Q: The target is a DUF3107 domain-containing protein from an Acidimicrobiia bacterium: MHVRIGVVQSQKEIEVELDPNSSVKSVKRSISSDLSSGKVLWLTDSKGREVGVLASSVAYVELDPSASGRSIGFGG

The starting nanobody, numbered sequentially along its chain, is: QVQLVESGGGLVQAGGSLRLSCAASGFTSSNPSIHWYRQAPGKEREWVAAILVFFDWIHYADSVKGRFTISRDNAKNTVYLQMNSLKPEDTAVYYCNVYAKKKSKDFQHYWGQGTQVTVSS

The two are predicted to dock like this:
């Protein structure tokens, strides 16, 4: 699963690849909770590394559950 | 085609209120991120507020916090900006903006035509 985060008043986009078994429902809930806290949006990538983005900096968040950087070729 | 239509602008005295609407259509995703921007004459376009529809999360610029409230009608794909305690410095053309695209890696900005808000002292 890929998560893309846009930053307000910037052309920067932060892309994080999550575990491909990640649930859209659980990821949405975690992101929603972090955004509601107003502090830091935390994501853990597929290698266990943590990525933090200030909630106040977030312009948009896109979840793409079909995106996978680990497959070579297309499973149809 | 993505279409954005702003409405609700007008002339109001300082301290007054207005409610802006942004009707969005033509998205392939039901969960766009919708923003309000404003541009005063001779100034750069300034970000005002956002709603991240997928997360039901709302975020404001410091200059409008506590005075402006963004809300959404999920059934109508319409976002509202309730503007209270208006000040002359809020005078601007207000634009609705959407980050959206069919492909997950390619976001584009879609802009409405804008609606004029004028706050007299």
């Amino acid at each position: 699963m890929h998560v893309r985060i846009g930053v307000v008043q910037s052309q920067k986009e932060i892309e994080v690849e999550l575990d491909p078994n990640s649930s859209v429902k659980s990821v949405k809930r975690s992101i929603s909770s972090d955004l509601s806290s107003g502090k830091v949006l935390w994501l853990t990538d597929s290698k266990g590394r943590e990525v933090g983005v200030l909630a106040s900096s977030v312009a948009y968040v896109e979840l793409d559950p079909s995106a996978s950087g680990r497959s070579i070729g297309f499973g149809g | 085609q993505v279409q954005l239509v702003e409405s609700g602008g007008g002339l109001v005295q300082a301290g007054g209120s207005l409610r802006l609407s942004c009707a969005a259509s033509g998205f392939t995703s039901s969960n766009p991120s919708i923003h309000w921007y404003r541009q005063a004459p001779g100034k750069e376009r300034e970000w005002v507020a956002a709603i991240l529809v997928f997360f039901d999360w709302i975020h404001y610029a410091d200059s409008v916090k506590g005075r402006f409230t963004i809300s959404r009608d999920n059934a109508k794909n319409t976002v509202y900006l309730q503007m209270n305690s208006l000040k002359p410095e809020d005078t601007a053309v207000y634009y609705c903006n959407v980050y959206a695209k069919k492909k997950s890696k390619d976001f584009q900005h879609y802009w409405g035509q804008g609606t004029q808000v004028t706050v007299s002292s």

A: All structures here are computed, so every effect on binding is a prediction rather than a measurement.

Q: Would H to W at position 109, in the binder's CDR3, change how it binds the target?

A: No, predicted binding is essentially the same. The starting design has no reliable pose on the target, and the larger tryptophan ring finds no lasting contact. The substitution is not kept.

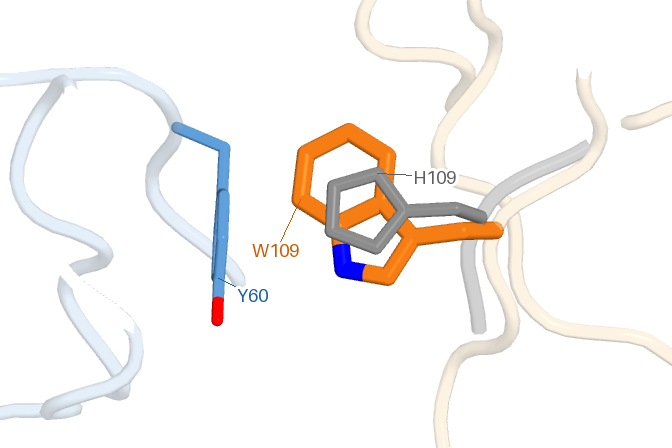
H to W at position 109 near target Y60, with the old side chain gray, the new one orange and the target blue. Dashes in these pictures mark polar contacts in a single prediction; the text goes by what most predictions agree on, which may be fewer bonds.

Q: Are S to L at position 33, in CDR1, and L to E at position 52, in CDR2, harmful or helpful to the complex?

A: Harmful, by prediction. One adds hydrophobic bulk and the other replaces it with a charge, but neither design docks convincingly, so no contacts explain the decline.

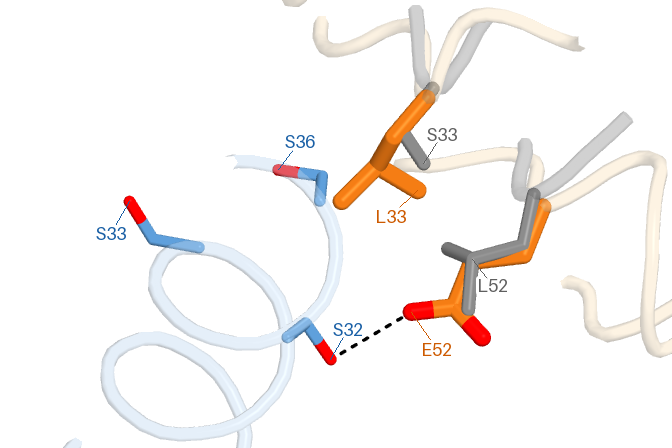
S to L at position 33 and L to E at position 52 near target S32, S33 and S36, with the old binder overlaid on the new pose.

Q: Do F to H at position 54 and F to M at position 55 weaken or strengthen binding?

A: They are predicted to weaken it. CDR2 trades its neighboring phenyl rings for a more polar ring and a flexible chain. The pose stays uncertain, and the two effects cannot be separated.

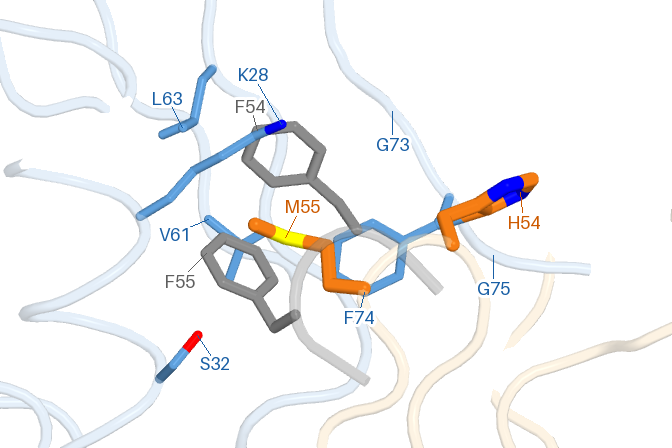
F to H at position 54 and F to M at position 55 near target K28, S32, V61 and L63.

Q: Will F to M at position 55, paired with H to V at position 59, let the binder engage the target more strongly?

A: No, less strongly in the model, again without a dependable pose. Both losing pairs with methionine remove the ring at 55, though this one also removes a hydrogen-bonding side chain from CDR2.

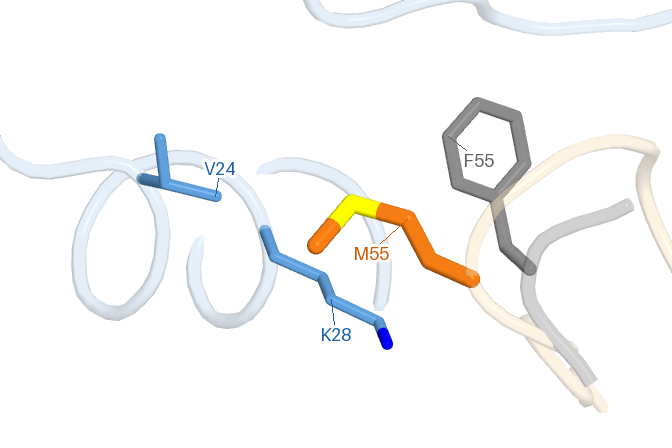
F to M at position 55 near target V24 and K28, with the old binder overlaid on the new pose.

Q: Would L to Y at position 52 alone make any difference?

A: Yes, predicted binding is weaker. Tyrosine is bulkier and more polar than leucine, but with no settled pose the reason is unclear.

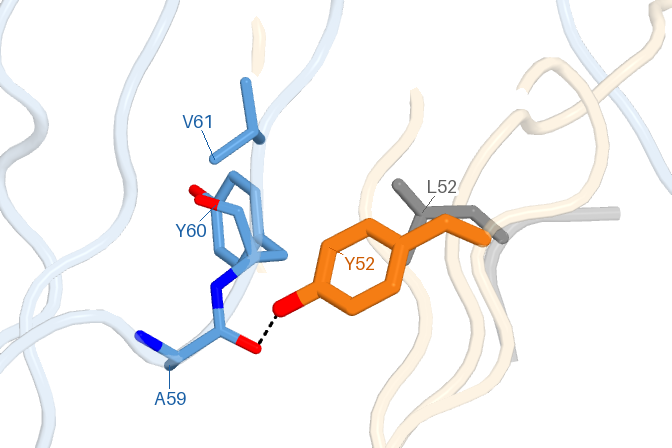
L to Y at position 52 near target A59, Y60 and V61, with the old binder overlaid on the new pose.

Q: Is F to P at position 55 harmful or helpful?

A: It is computed to be harmful. Proline removes the aromatic surface and constrains the backbone, and either could matter, though there is no reliable pose to check. The starting sequence remains the best design so far.

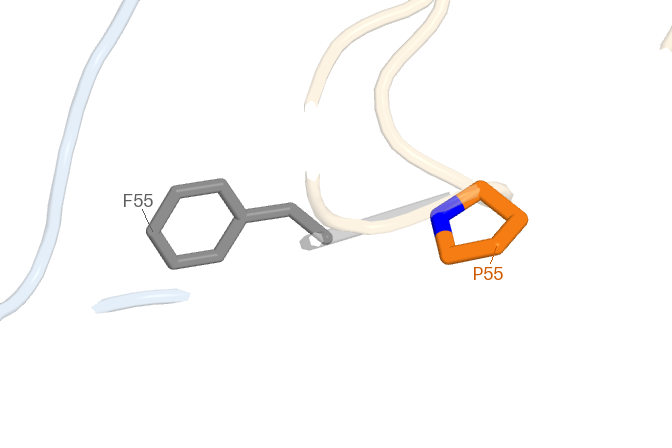
F to P at position 55, with the old binder overlaid on the new pose and no target residue close enough to draw.

Q: Do F to Y at position 54 and H to W at position 109 together weaken or strengthen binding?

A: They strengthen predicted binding, and a defined pose appears. Binder Y54 lies against K28 on a target helix and hydrogen-bonds to it through its own backbone, while binder W109 rests on Y60 in a target strand. Tryptophan alone made little difference, so the tyrosine seems to matter here, possibly only in combination. Both are carried forward.

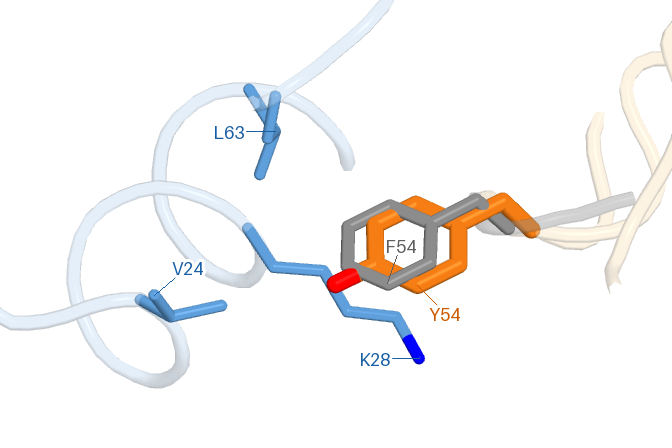
F to Y at position 54 near target V24, K28 and L63.

Q: Will Y to T at position 54 let the binder engage more strongly?

A: No, far less strongly by prediction. The tyrosine's contacts with target K28 give way to an uncertain pose. Threonine keeps a hydroxyl, but is probably too short to cover the lysine's hydrocarbon stem as a ring can.

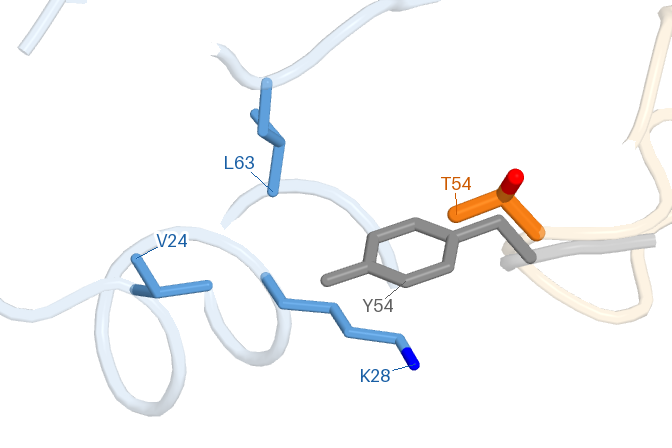
Y to T at position 54 near target V24, K28 and L63.

Q: Would W to Y at position 57, in CDR2, leave the binder binding any differently?

A: Yes, much more strongly in the model. The tryptophan touches target L35, A55 and V58 and hydrogen-bonds to the L35 backbone. Tyrosine stays against L35 and A55 but bonds to the A55 backbone instead.

Elsewhere, binder N31 and H59 gain hydrogen bonds to the backbones of target V61 and S56, respectively, while binder Y54 loses its bond to K28. The smaller ring may let the neighboring loops seat better. This becomes the best design so far.

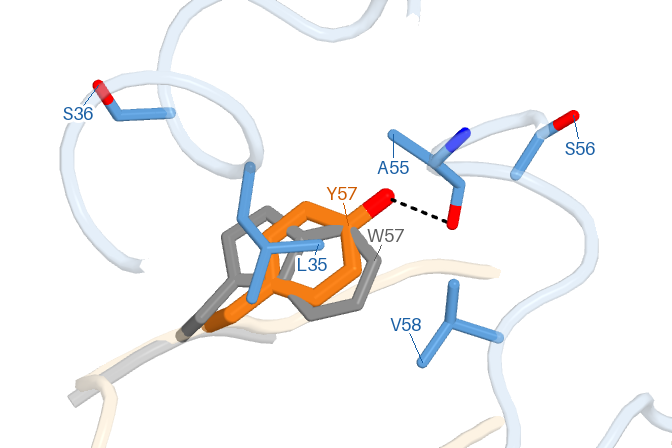
W to Y at position 57 near target L35, A55, S56 and V58.

Q: Are Y to F at position 54 and F to L at position 55 harmful or helpful?

A: Very harmful, the prediction says. Binder F54 still covers target K28, regains the backbone hydrogen bond and reaches L63. Binder L55 keeps the phenylalanine's contacts with target I31, L35 and V61 but loses K28, and binder N31 no longer bonds to V61. Leucine may underfill this hydrophobic patch, though the pair does not isolate it.

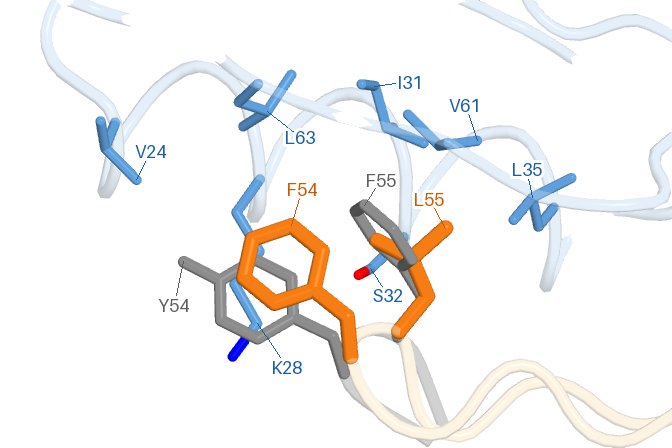
Y to F at position 54 and F to L at position 55 near target K28, I31, L35, V61 and L63.

Q: Do N to T at position 31 and L to F at position 52 weaken or strengthen binding?

A: They sharply weaken predicted binding, and the pose becomes unreliable. Binder N31 bonds to the target V61 backbone, and binder L52 fits against target A59 and Y60. Threonine may not reach that backbone, phenylalanine may crowd the strand, or both.

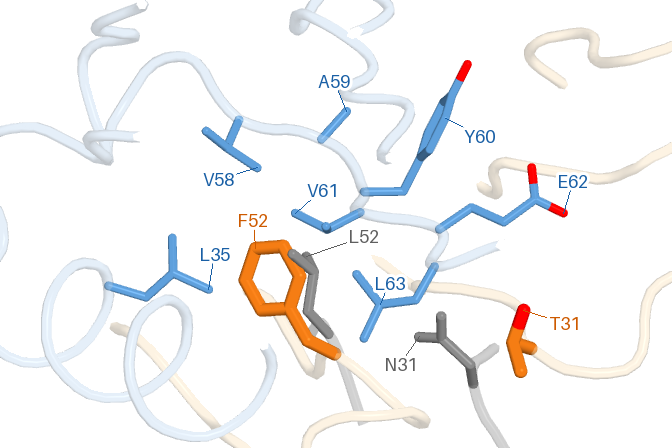
N to T at position 31 and L to F at position 52 near target A59, Y60 and V61.

Q: Will Y to F at position 54, with F to G at position 107 in CDR3, let the binder engage more strongly?

A: No, about as strongly in the model, so neither is kept. Binder F54 stays on target K28 and adds the backbone hydrogen bond. Binder F107 leans on target E62, whereas glycine only grazes R4, and binder W109 picks up target A59.

Unless the effects cancel, neither the hydroxyl at 54 nor the ring at 107 is essential at this stage. That also points to leucine at 55 as the likelier cause of the earlier loss.

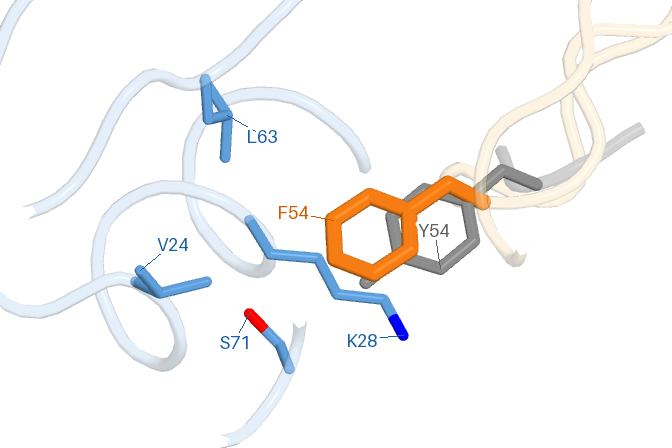
Y to F at position 54 near target V24, K28 and L63.

Q: Would V to I at position 53 and F to S at position 107 change binding?

A: Yes, it is predicted to be stronger. Neither residue at 53, in CDR2, keeps contact with the target. At 107, serine replaces a nonpolar ring against target E62 with a hydrogen bond, a natural match for a carboxylate. Binder Y99 also gains a hydrogen bond to target R4, and binder W109 reaches A59.

Serine offers the more visible explanation, but isoleucine could help indirectly by shaping its loop. Both join the best design so far.

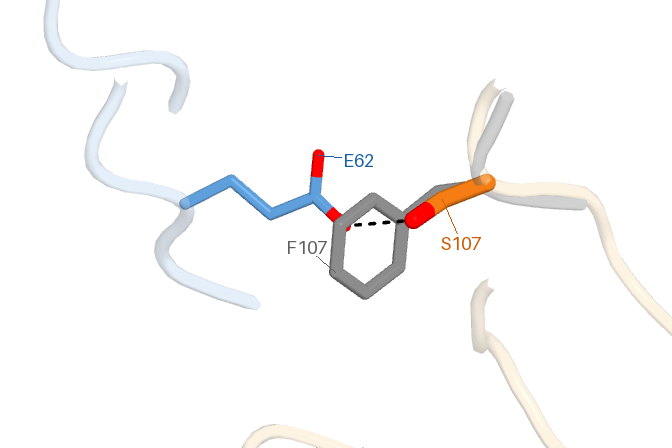
F to S at position 107 beside target E62.

Q: Are L to F at position 52 and S to V at position 107 harmful or helpful?

A: Severely harmful by prediction, leaving no trustworthy pose. Valine cannot reproduce serine's hydrogen bond to target E62, and phenylalanine again replaces the leucine on target A59 and Y60. Aromatics at 52 fare poorly each time, suggesting limited room, although valine may share the blame.

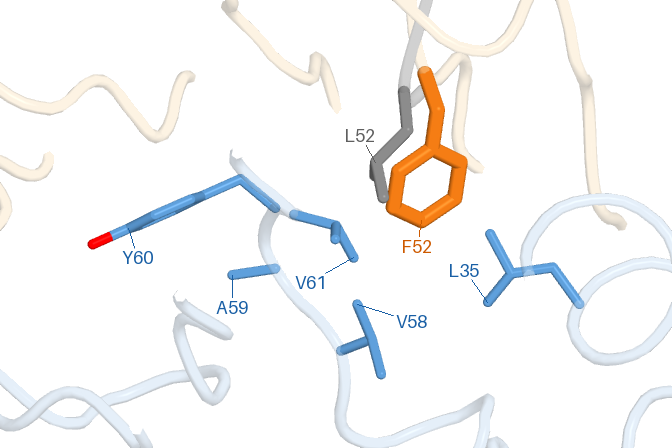
L to F at position 52 near target V58, A59, Y60 and V61.

Q: Do S to L at position 33 and S to T at position 107 weaken or strengthen binding?

A: They greatly weaken it in the model, and the binder has no clear placement. Binder S33 sits against target Y60, where leucine may be too large. Threonine could in principle still bond to target E62, but its extra methyl may interfere. Either could be responsible.

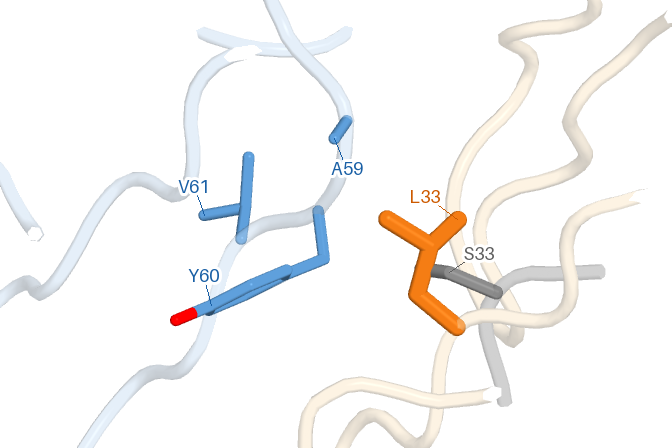
S to L at position 33 near target A59, Y60 and V61.

Q: Will Y to D at position 54 let the binder engage more strongly?

A: No, predicted binding is weaker. Aspartate forms a salt bridge with target K28 in place of the ring's packing, and binder Y99 loses its contact with target E62. A charge pair, which costs both partners some hydration, apparently does not make up for the lost aromatic surface.

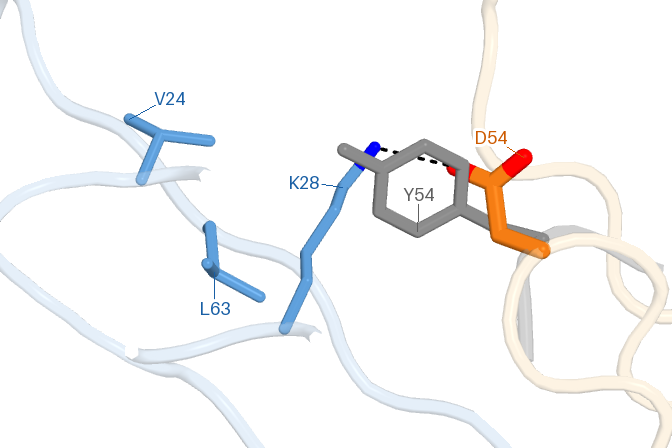
Y to D at position 54 near target V24, K28 and L63.

Q: Would Y to W at position 54 leave binding any different?

A: No, essentially no different by prediction. Tryptophan still lies on target K28, extends to V24 and L63, and adds the backbone hydrogen bond to K28. The site seems to accept a larger ring without rewarding the extra contacts, so tyrosine stays.

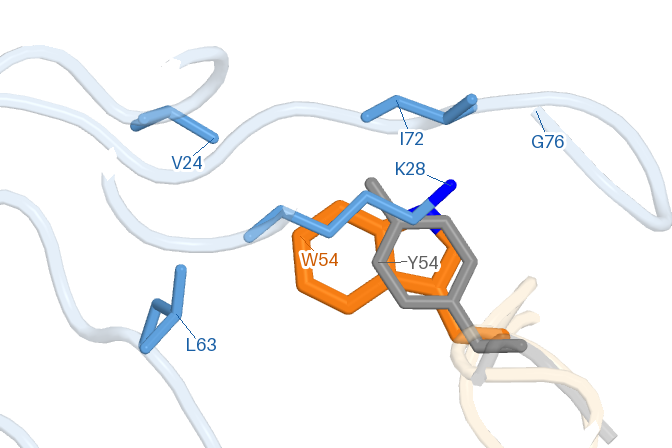
Y to W at position 54 near target V24, K28 and L63.

Q: Are S to A at position 33 and S to I at position 107 harmful or helpful?

A: They are computed to be very harmful. Alanine preserves the contact with target Y60, but isoleucine gives up the hydrogen bond to target E62 and touches E13 instead. Binder Y99 shifts its hydrogen bond from target R4 to E62 and stops packing there. Binder K101 moves against E62 and close to R4, whose positive charge it shares. This rearrangement suggests trouble at 107, though alanine is not cleared.

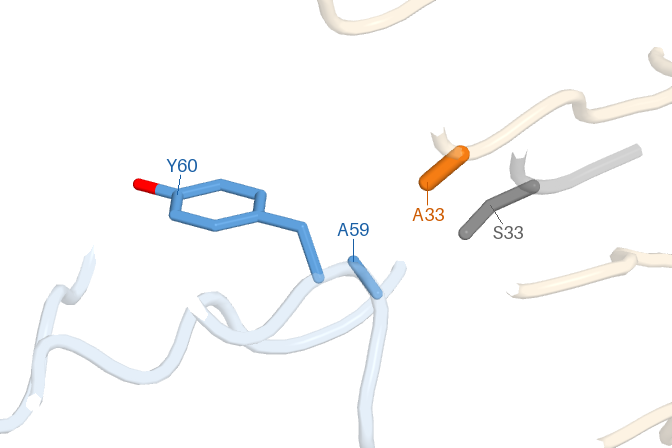
S to A at position 33 near target A59 and Y60.

Q: Which design is best overall?

A: It carries V to I at position 53, F to Y at 54, W to Y at 57, F to S at 107 and H to W at 109. It has a confidently modeled interface and is predicted to bind far better than the start: QVQLVESGGGLVQAGGSLRLSCAASGFTSSNPSIHWYRQAPGKEREWVAAILIYFDYIHYADSVKGRFTISRDNAKNTVYLQMNSLKPEDTAVYYCNVYAKKKSKDSQWYWGQGTQVTVSS

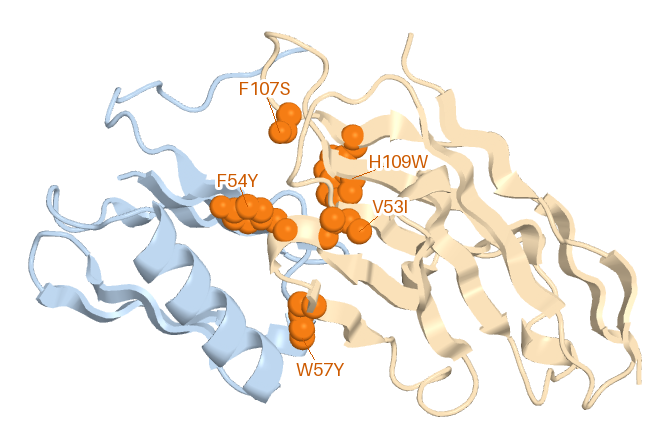
The whole final complex, with the target pale blue, the binder pale orange and the side chains that differ from the start as orange spheres.

Q: What does this target want from a binder?

A: The predictions favor aromatics in CDR2 against the target's helices. Binder position 54 wants a ring over K28, F55 covers K28, I31, S32, L35 and V61, and tyrosine suits 57 better than tryptophan beside L35 and A55.

Along the target strand from A59 to V61, they favor compact side chains at binder S33 and L52, with W109 lying on A59 and Y60. Binder N31, H35 and H59 supply hydrogen bonds to the target backbone between S56 and V61, and framework W47 rests on target V8 and Q9, though none of these four is varied alone.

Near the target's charged residues, the favored CDR3 is polar: binder S107 bonds to E62, Y99 bonds to R4, and D106 forms a salt bridge with R70.

The predictions argue against short side chains at 54, even an acidic one, against losing the ring at 55, and against aromatics at 52. More tentatively, since these appear only in pairs, they disfavor leucine at 33 and the branched valine, threonine or isoleucine at 107.